# Designing a minibinder for ribosomal protein uL22c

The target is uL22c, a protein of the large ribosomal subunit. The binding site is a mostly helical surface bearing glutamates, leucines and aromatic side chains.

Target sequence: MINTKPPEIYALGQHISMSADKARRIIDRIRGRSYEETLLILELMPYRAAYPIFKLVYSAASNASYTLASNEANLVIIKAEVNEGPAIKKLKPRARGRCYPIKRPTCHITIVLKDISFYDSDSESVELNLLKKAR

Starting binder, 76 residues: DDDDLSPEEREGKKNFKLQVKAFKLRRKIRSGASKKELKKIKKEARKIKKKAEKEFGKGSEHYGQIAKIAEEIENN

This is the structural model for those sequences.
């Protein structure tokens, strides 16, 4: 079986309790980084912001190891995006009849990993060039 | 901060710290560790693996991933 592109592992974190702006600051620092480097960067950040992102990246790395037998040391974040989510409205009903709304920002984070142990195939370019030379 | 974490989140925090520690050791090897430093690094990798076994158990996913990194270090 010939695969022209390395397999990619997607991880989607929905309804993460963090503003999109805050998440983007973290995500911008890890985009393009290896799994190893990502964890090192996340450790330097405030734990409350870093942990949801670590959990997402760790889940993706575990999936890659399980499904592709990938070495997690060879994984790279090739795509990282943040989308705004709905604000979470929390009504806290109590036995005393108190109920007050609390609005918390959320975001959705998409992370894509690739195993760099798969070299780019150089065979696809050769095939296309042969076809182009044929009239 | 730990007081705000569920038991599962506390376990994840320990996993995070151990993985970072293992990666930091691997970074020391890549930056050109001496023979003396390499021996110390391998000893520390064994300690990380033992701690992961104690915290998560040998059959756990968390232990498996940490041990894989630690064994790569030990085999240098």
């Amino acid at each position: 079986m010939i695969n022209t592109k390395p397999p990619e592992i997607y991880a989607l974190g929905q309804h993460i309790s963090m503003s999109a702006d805050k998440a983007r600051r973290i995500i911008d620092r890890i985009r393009g980084r290896s799994y190893e480097e990502t964890l090192l960067i996340l450790e330097l950040m405030p734990y409350r912001a870093a942990y949801p992102i670590f959990k997402l990246v760790y889940s993706a790395a575990s999936n890659a190891s399980y499904t592709l037998a990938s070495n997690e040391a060879n994984l790279v974040i090739i795509k990282a995006e943040v989308n705004e989510g709905p604000a979470i409205k929390k009504l806290k009903p109590r036995a005393r009849g108190r109920c007050y709304p609390i609005k918390r920002p959320t975001c959705h984070i998409t992370i894509v990993l690739k195993d760099i142990s798969f070299y780019d195939s150089d065979s696809e370019s050769v095939e296309l060039n042969l076809l182009k030379k044929a009239r | 901060d730990d007081d705000d974490l569920s038991p599962e989140e506390r376990e994840g925090k320990k996993n995070f710290k151990l993985q970072v520690k293992a990666f930091k050791l691997r970074r020391k090897i890549r930056s050109g560790a001496s023979k003396k430093e390499l021996k110390k690094i391998k000893k520390e990798a064994r300690k990380i693996k033992k701690k992961a076994e104690k915290e998560f158990g040998k059959g756990s996913e968390h232990y498996g991933q940490i041990a894989k990194i630690a064994e790569e270090i030990e085999n240098n």

All structures and binding effects here come from computer modelling, not experiment. Each variant is compared with the current lead, initially the starting binder. Substitutions are always in the binder.

## Glutamate in place of Arg26

What does reversing this charge in the binder's first helix do?

Prediction: It greatly destabilizes the complex. Arg26 forms a salt bridge with target Glu36, whereas glutamate puts like charges together. Binder Arg27 loses its own bridge to Glu36 too, so repulsion probably disturbs the whole patch.

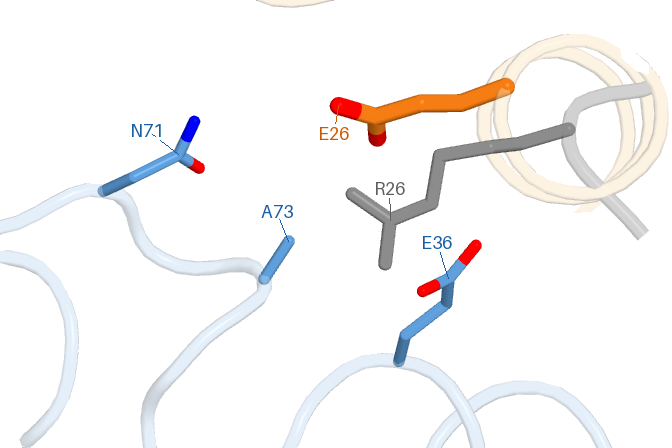
Glutamate in place of Arg26 near target Glu36, with the old side chain gray, the new one orange and target residues blue. In every panel, a dashed line is a polar contact in that particular model; the text counts only contacts that most of the models share.

## Tyrosine in place of Lys17, histidine in place of Arg27

How do two rings fare in the first helix?

Prediction: The variant binds worse. Tyr17 gains contact with target Glu43, but His27 gives up arginine's salt bridge to target Glu36 and its packing against Leu40. Histidine's weaker charge may be responsible, though neither substitution is tested alone.

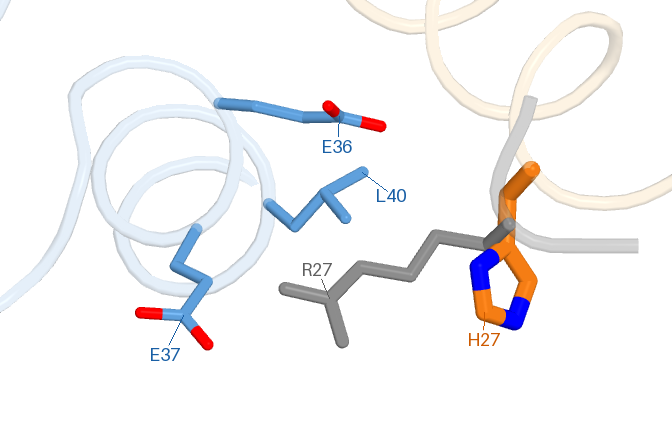
Histidine in place of Arg27, with target Glu36, Glu37 and Leu40.

## Phenylalanine in place of Glu9, lysine in place of Arg30

What follows from changing both ends of this helix?

Prediction: Binding is essentially unchanged. Glu9 only grazes target Tyr51, while phenylalanine lies against both Tyr47 and Tyr51. Lys30, however, loses arginine's bridge to target Glu36. Gain and loss may cancel.

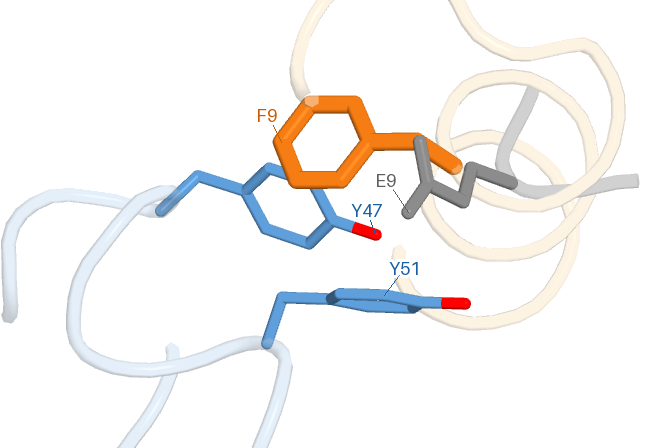
Phenylalanine in place of Glu9, with target Tyr47 and Tyr51.

## Tryptophan in place of Glu9, methionine in place of Lys13

How does the binder respond to two hydrophobic replacements?

Prediction: Binding diminishes sharply. Both side chains pack against target Tyr51, but position 13 loses its backbone hydrogen bond with target Tyr47, and binder Asn15 leaves target Tyr58. The added bulk may unsettle the helix.

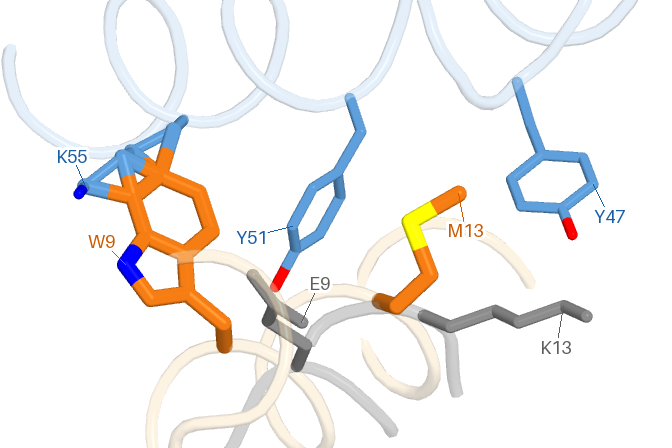
Tryptophan and methionine in place of Glu9 and Lys13, with target Tyr47, Tyr51 and Lys55.

## Methionine in place of Lys24

What if this first-helix position becomes neutral?

Prediction: The substitution is very harmful. Lys24 rests on target Leu40 and forms a salt bridge with Glu43. With methionine, the binder cannot be placed reliably, so the cause remains uncertain.

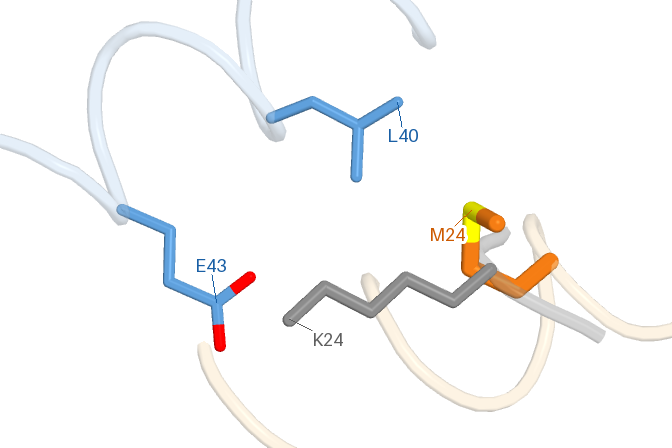
Methionine in place of Lys24, with target Leu40 and Glu43.

## Glutamate in place of Gln65, serine in place of Lys68

How do these substitutions in the third helix perform?

Prediction: The complex is strongly destabilized. Gln65 packs against target Tyr58 and hydrogen-bonds to Ser62, whereas glutamate hardly reaches Tyr58. Ser68 loses lysine's faint contacts, and binder Glu61 loses its bond to target Ser62. A charge at 65 may suit this uncharged patch poorly, but either substitution could contribute.

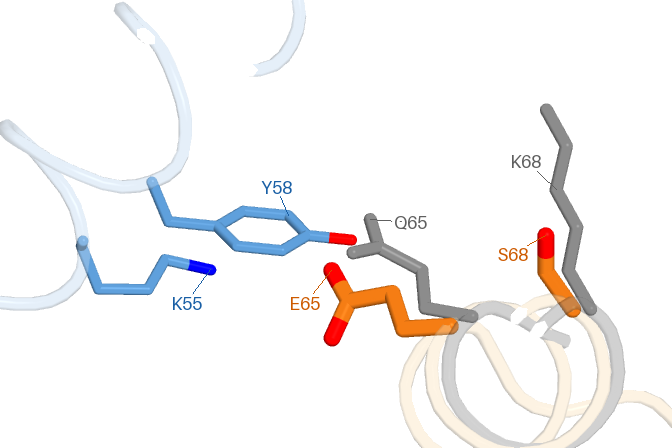
Glutamate and serine in place of Gln65 and Lys68, with target Lys55 and Tyr58 and the old binder superimposed on the new pose.

## Valine in place of Phe23, glutamate in place of His62

What happens when each contacting helix gives up a ring?

Prediction: The pair is harmless. Val23 trades target Tyr35 and Leu39 for Leu40. Glu62 loses histidine's packing and hydrogen bond with target Tyr58, but binder Gln65 now bonds to that tyrosine, perhaps compensating.

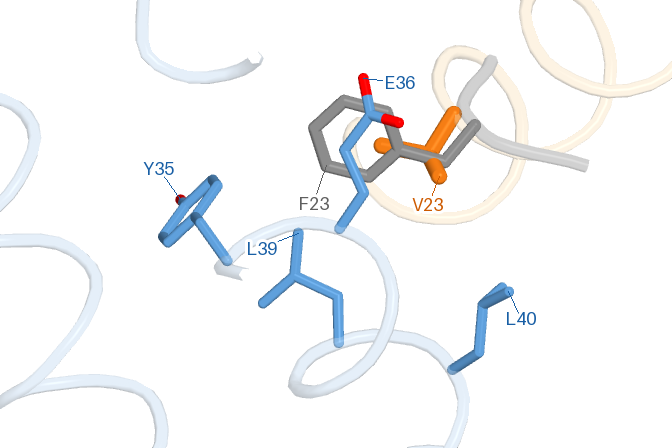
Valine in place of Phe23, with target Tyr35, Glu36, Leu39 and Leu40.

## Isoleucine in place of Phe23

How does a branched side chain do here on its own?

Prediction: The variant binds about equally well. Isoleucine keeps target Glu36 and Leu39 and exchanges Tyr35 for Leu40. Hydrophobic cover apparently suffices without a ring.

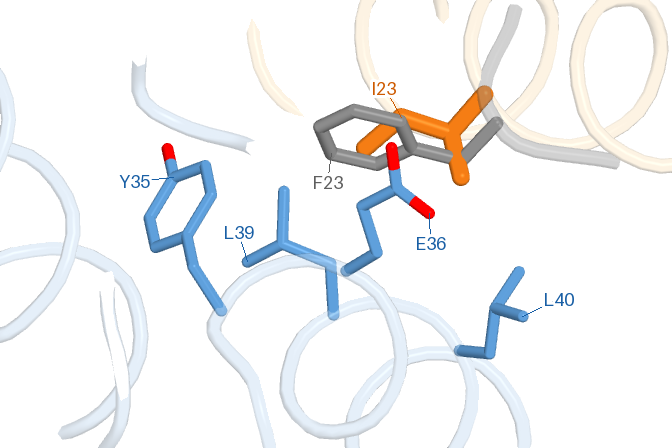
Isoleucine in place of Phe23, with target Tyr35, Glu36, Leu39 and Leu40.

## Methionine in place of Arg27

What does a long, neutral side chain do here?

Prediction: Binding is far worse. Methionine preserves the packing against target Leu40 but cannot pair with Glu36, suggesting that positive charge matters at 27.

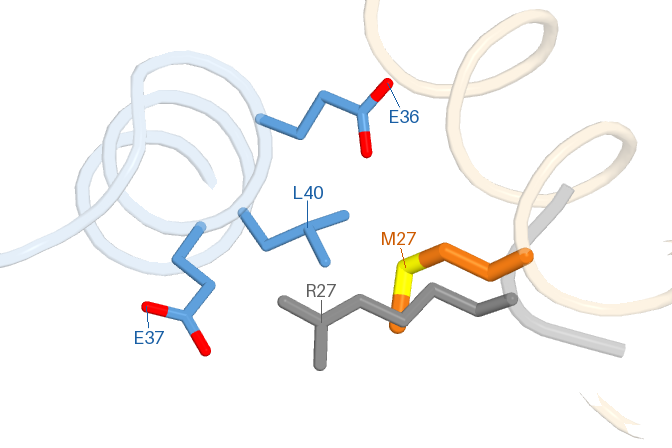
Methionine in place of Arg27, with target Glu36, Glu37 and Leu40.

## Valine in place of Phe23, lysine in place of Arg27

What results from shrinking both neighbors?

Prediction: Binding holds steady. Val23 again trades target Tyr35 and Leu39 for Leu40. Like methionine, Lys27 touches Leu40 without a salt bridge, so a positive charge near the target's glutamates may be enough.

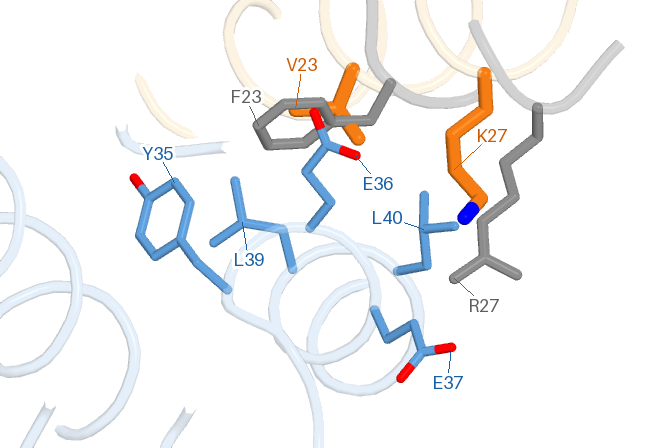
Valine and lysine in place of Phe23 and Arg27, with target Tyr35, Glu36, Glu37, Leu39 and Leu40.

## Methionine in place of Gln65

How does a nonpolar side chain fare at this third-helix position?

Prediction: It stabilizes the complex. Methionine gives up the hydrogen bond to target Ser62, keeps Tyr58, and reaches Ala61 and Glu72. Nonpolar packing seems to outweigh the lost bond. This variant becomes the current lead.

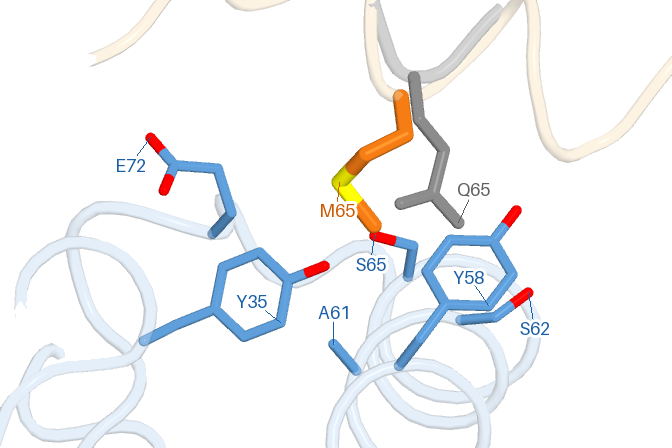
Methionine in place of Gln65, with target Tyr58, Ala61, Ser62 and Glu72.

## Phenylalanine in place of Gln19

What does a ring do midway along the first helix?

Prediction: It greatly diminishes binding. Gln19 hydrogen-bonds to target Tyr35 and packs against Leu39 and Tyr58. Phenylalanine instead meets Phe54 and Tyr58, and the binder shifts, pulling its Phe16 and Val20 off target Leu39. Glutamine probably helps position the helix.

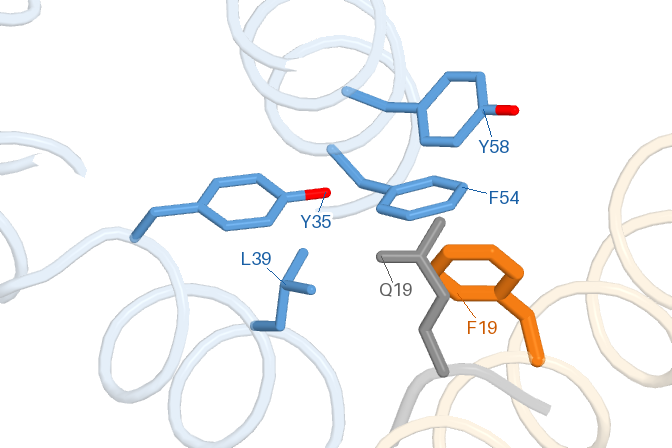
Phenylalanine in place of Gln19, with target Tyr35, Leu39, Phe54 and Tyr58.

## Valine in place of Asn15, leucine in place of Phe16

How do two adjacent aliphatic residues perform?

Prediction: Together they boost binding. Val15 adds target Phe54 to asparagine's contact with Tyr58. Leu16 releases target Leu42 but keeps Leu39, Glu43, Tyr47 and Phe54. Binder Leu5 and Glu8 gain contacts around target Tyr47 and Tyr51, although binder Lys24 loses its salt bridge. The pair may seat the helix better. Both join Met65 in the current lead.

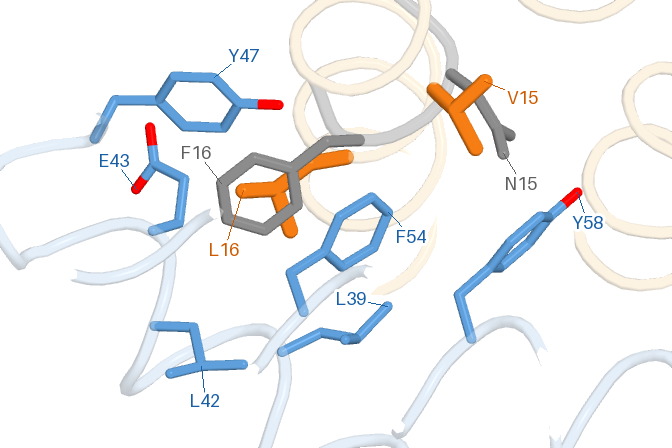
Valine and leucine in place of Asn15 and Phe16, with target Leu39, Glu43, Tyr47, Phe54 and Tyr58.

## Arginine in place of Glu72

What does a charge reversal late in the third helix do?

Prediction: It makes little difference. Binder Glu72 lies near the target's own Glu72. Arginine turns that repulsion into a salt bridge and hydrogen-bonds to target Asn71. These loop-side contacts may be too exposed to add much.

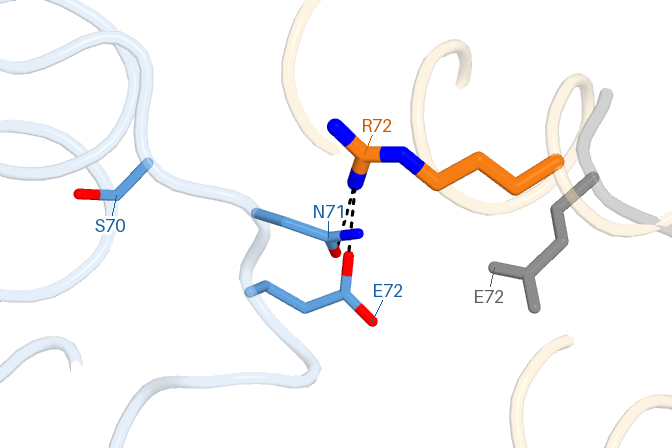
Arginine in place of binder Glu72, with target Ser70, Asn71 and Glu72.

## Glutamate in place of Asp2, aspartate in place of Glu9

What happens when two acids change length?

Prediction: The pair is very harmful. Position 2, in a loop, makes no lasting contact either way. Asp9 still touches target Tyr51 but loses the backbone hydrogen bond Glu9 now makes with Tyr47. Binder Leu5 and Glu8 also lose contacts with these tyrosines. Aspartate's low helix propensity is a plausible cause, though it is not tested alone.

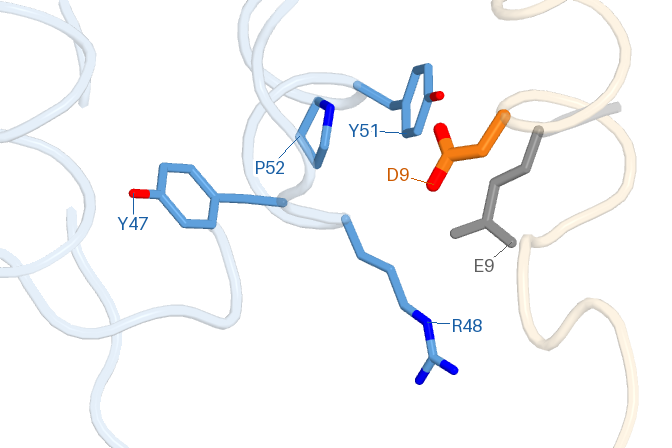
Aspartate in place of Glu9, with target Tyr47, Arg48 and Tyr51.

## Tyrosine in place of Lys24, valine in place of Met65

How does the current lead respond to this pair?

Prediction: It is harmless. Tyr24 packs against target Leu40 as lysine does, and this lead has no salt bridge there to lose, which may explain the contrast with Met24. Val65 keeps target Tyr58 but loses Ala61 and Ser62. The lead is unchanged.

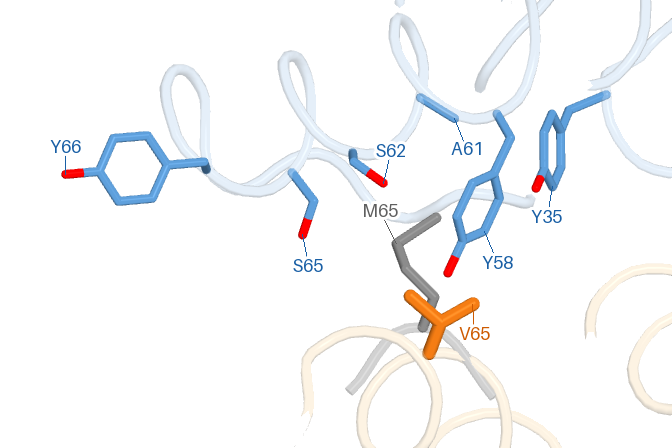
Valine in place of Met65, with target Tyr58, Ala61 and Ser62.

## The overall best design

The best design carries Val15, Leu16 and Met65. It is predicted to bind far better than the starting binder, with a confidently modelled interface.

Final sequence: DDDDLSPEEREGKKVLKLQVKAFKLRRKIRSGASKKELKKIKKEARKIKKKAEKEFGKGSEHYGMIAKIAEEIENN

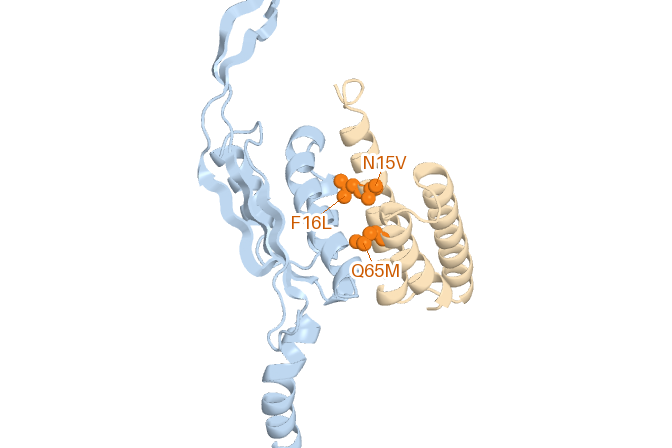
The final complex, with the target pale blue, the binder pale orange and substituted side chains as orange spheres.

## What this target wants

The predictions favor positive charge facing target Glu36, especially arginine at binder position 26 and arginine or lysine at 27. They favor nonpolar side chains around target Phe54 and Tyr58: Val15 with Leu16, and Met65. Gln19 is best kept for its hydrogen bond to target Tyr35, while position 23 accepts several hydrophobic shapes.

The predictions argue against an acid at 26, a neutral residue at 27, phenylalanine at 19 and methionine at 24. Paired substitutions also suggest avoiding glutamate at 65 and preserving the backbone bonds from binder Glu9 and Lys13 to target Tyr47.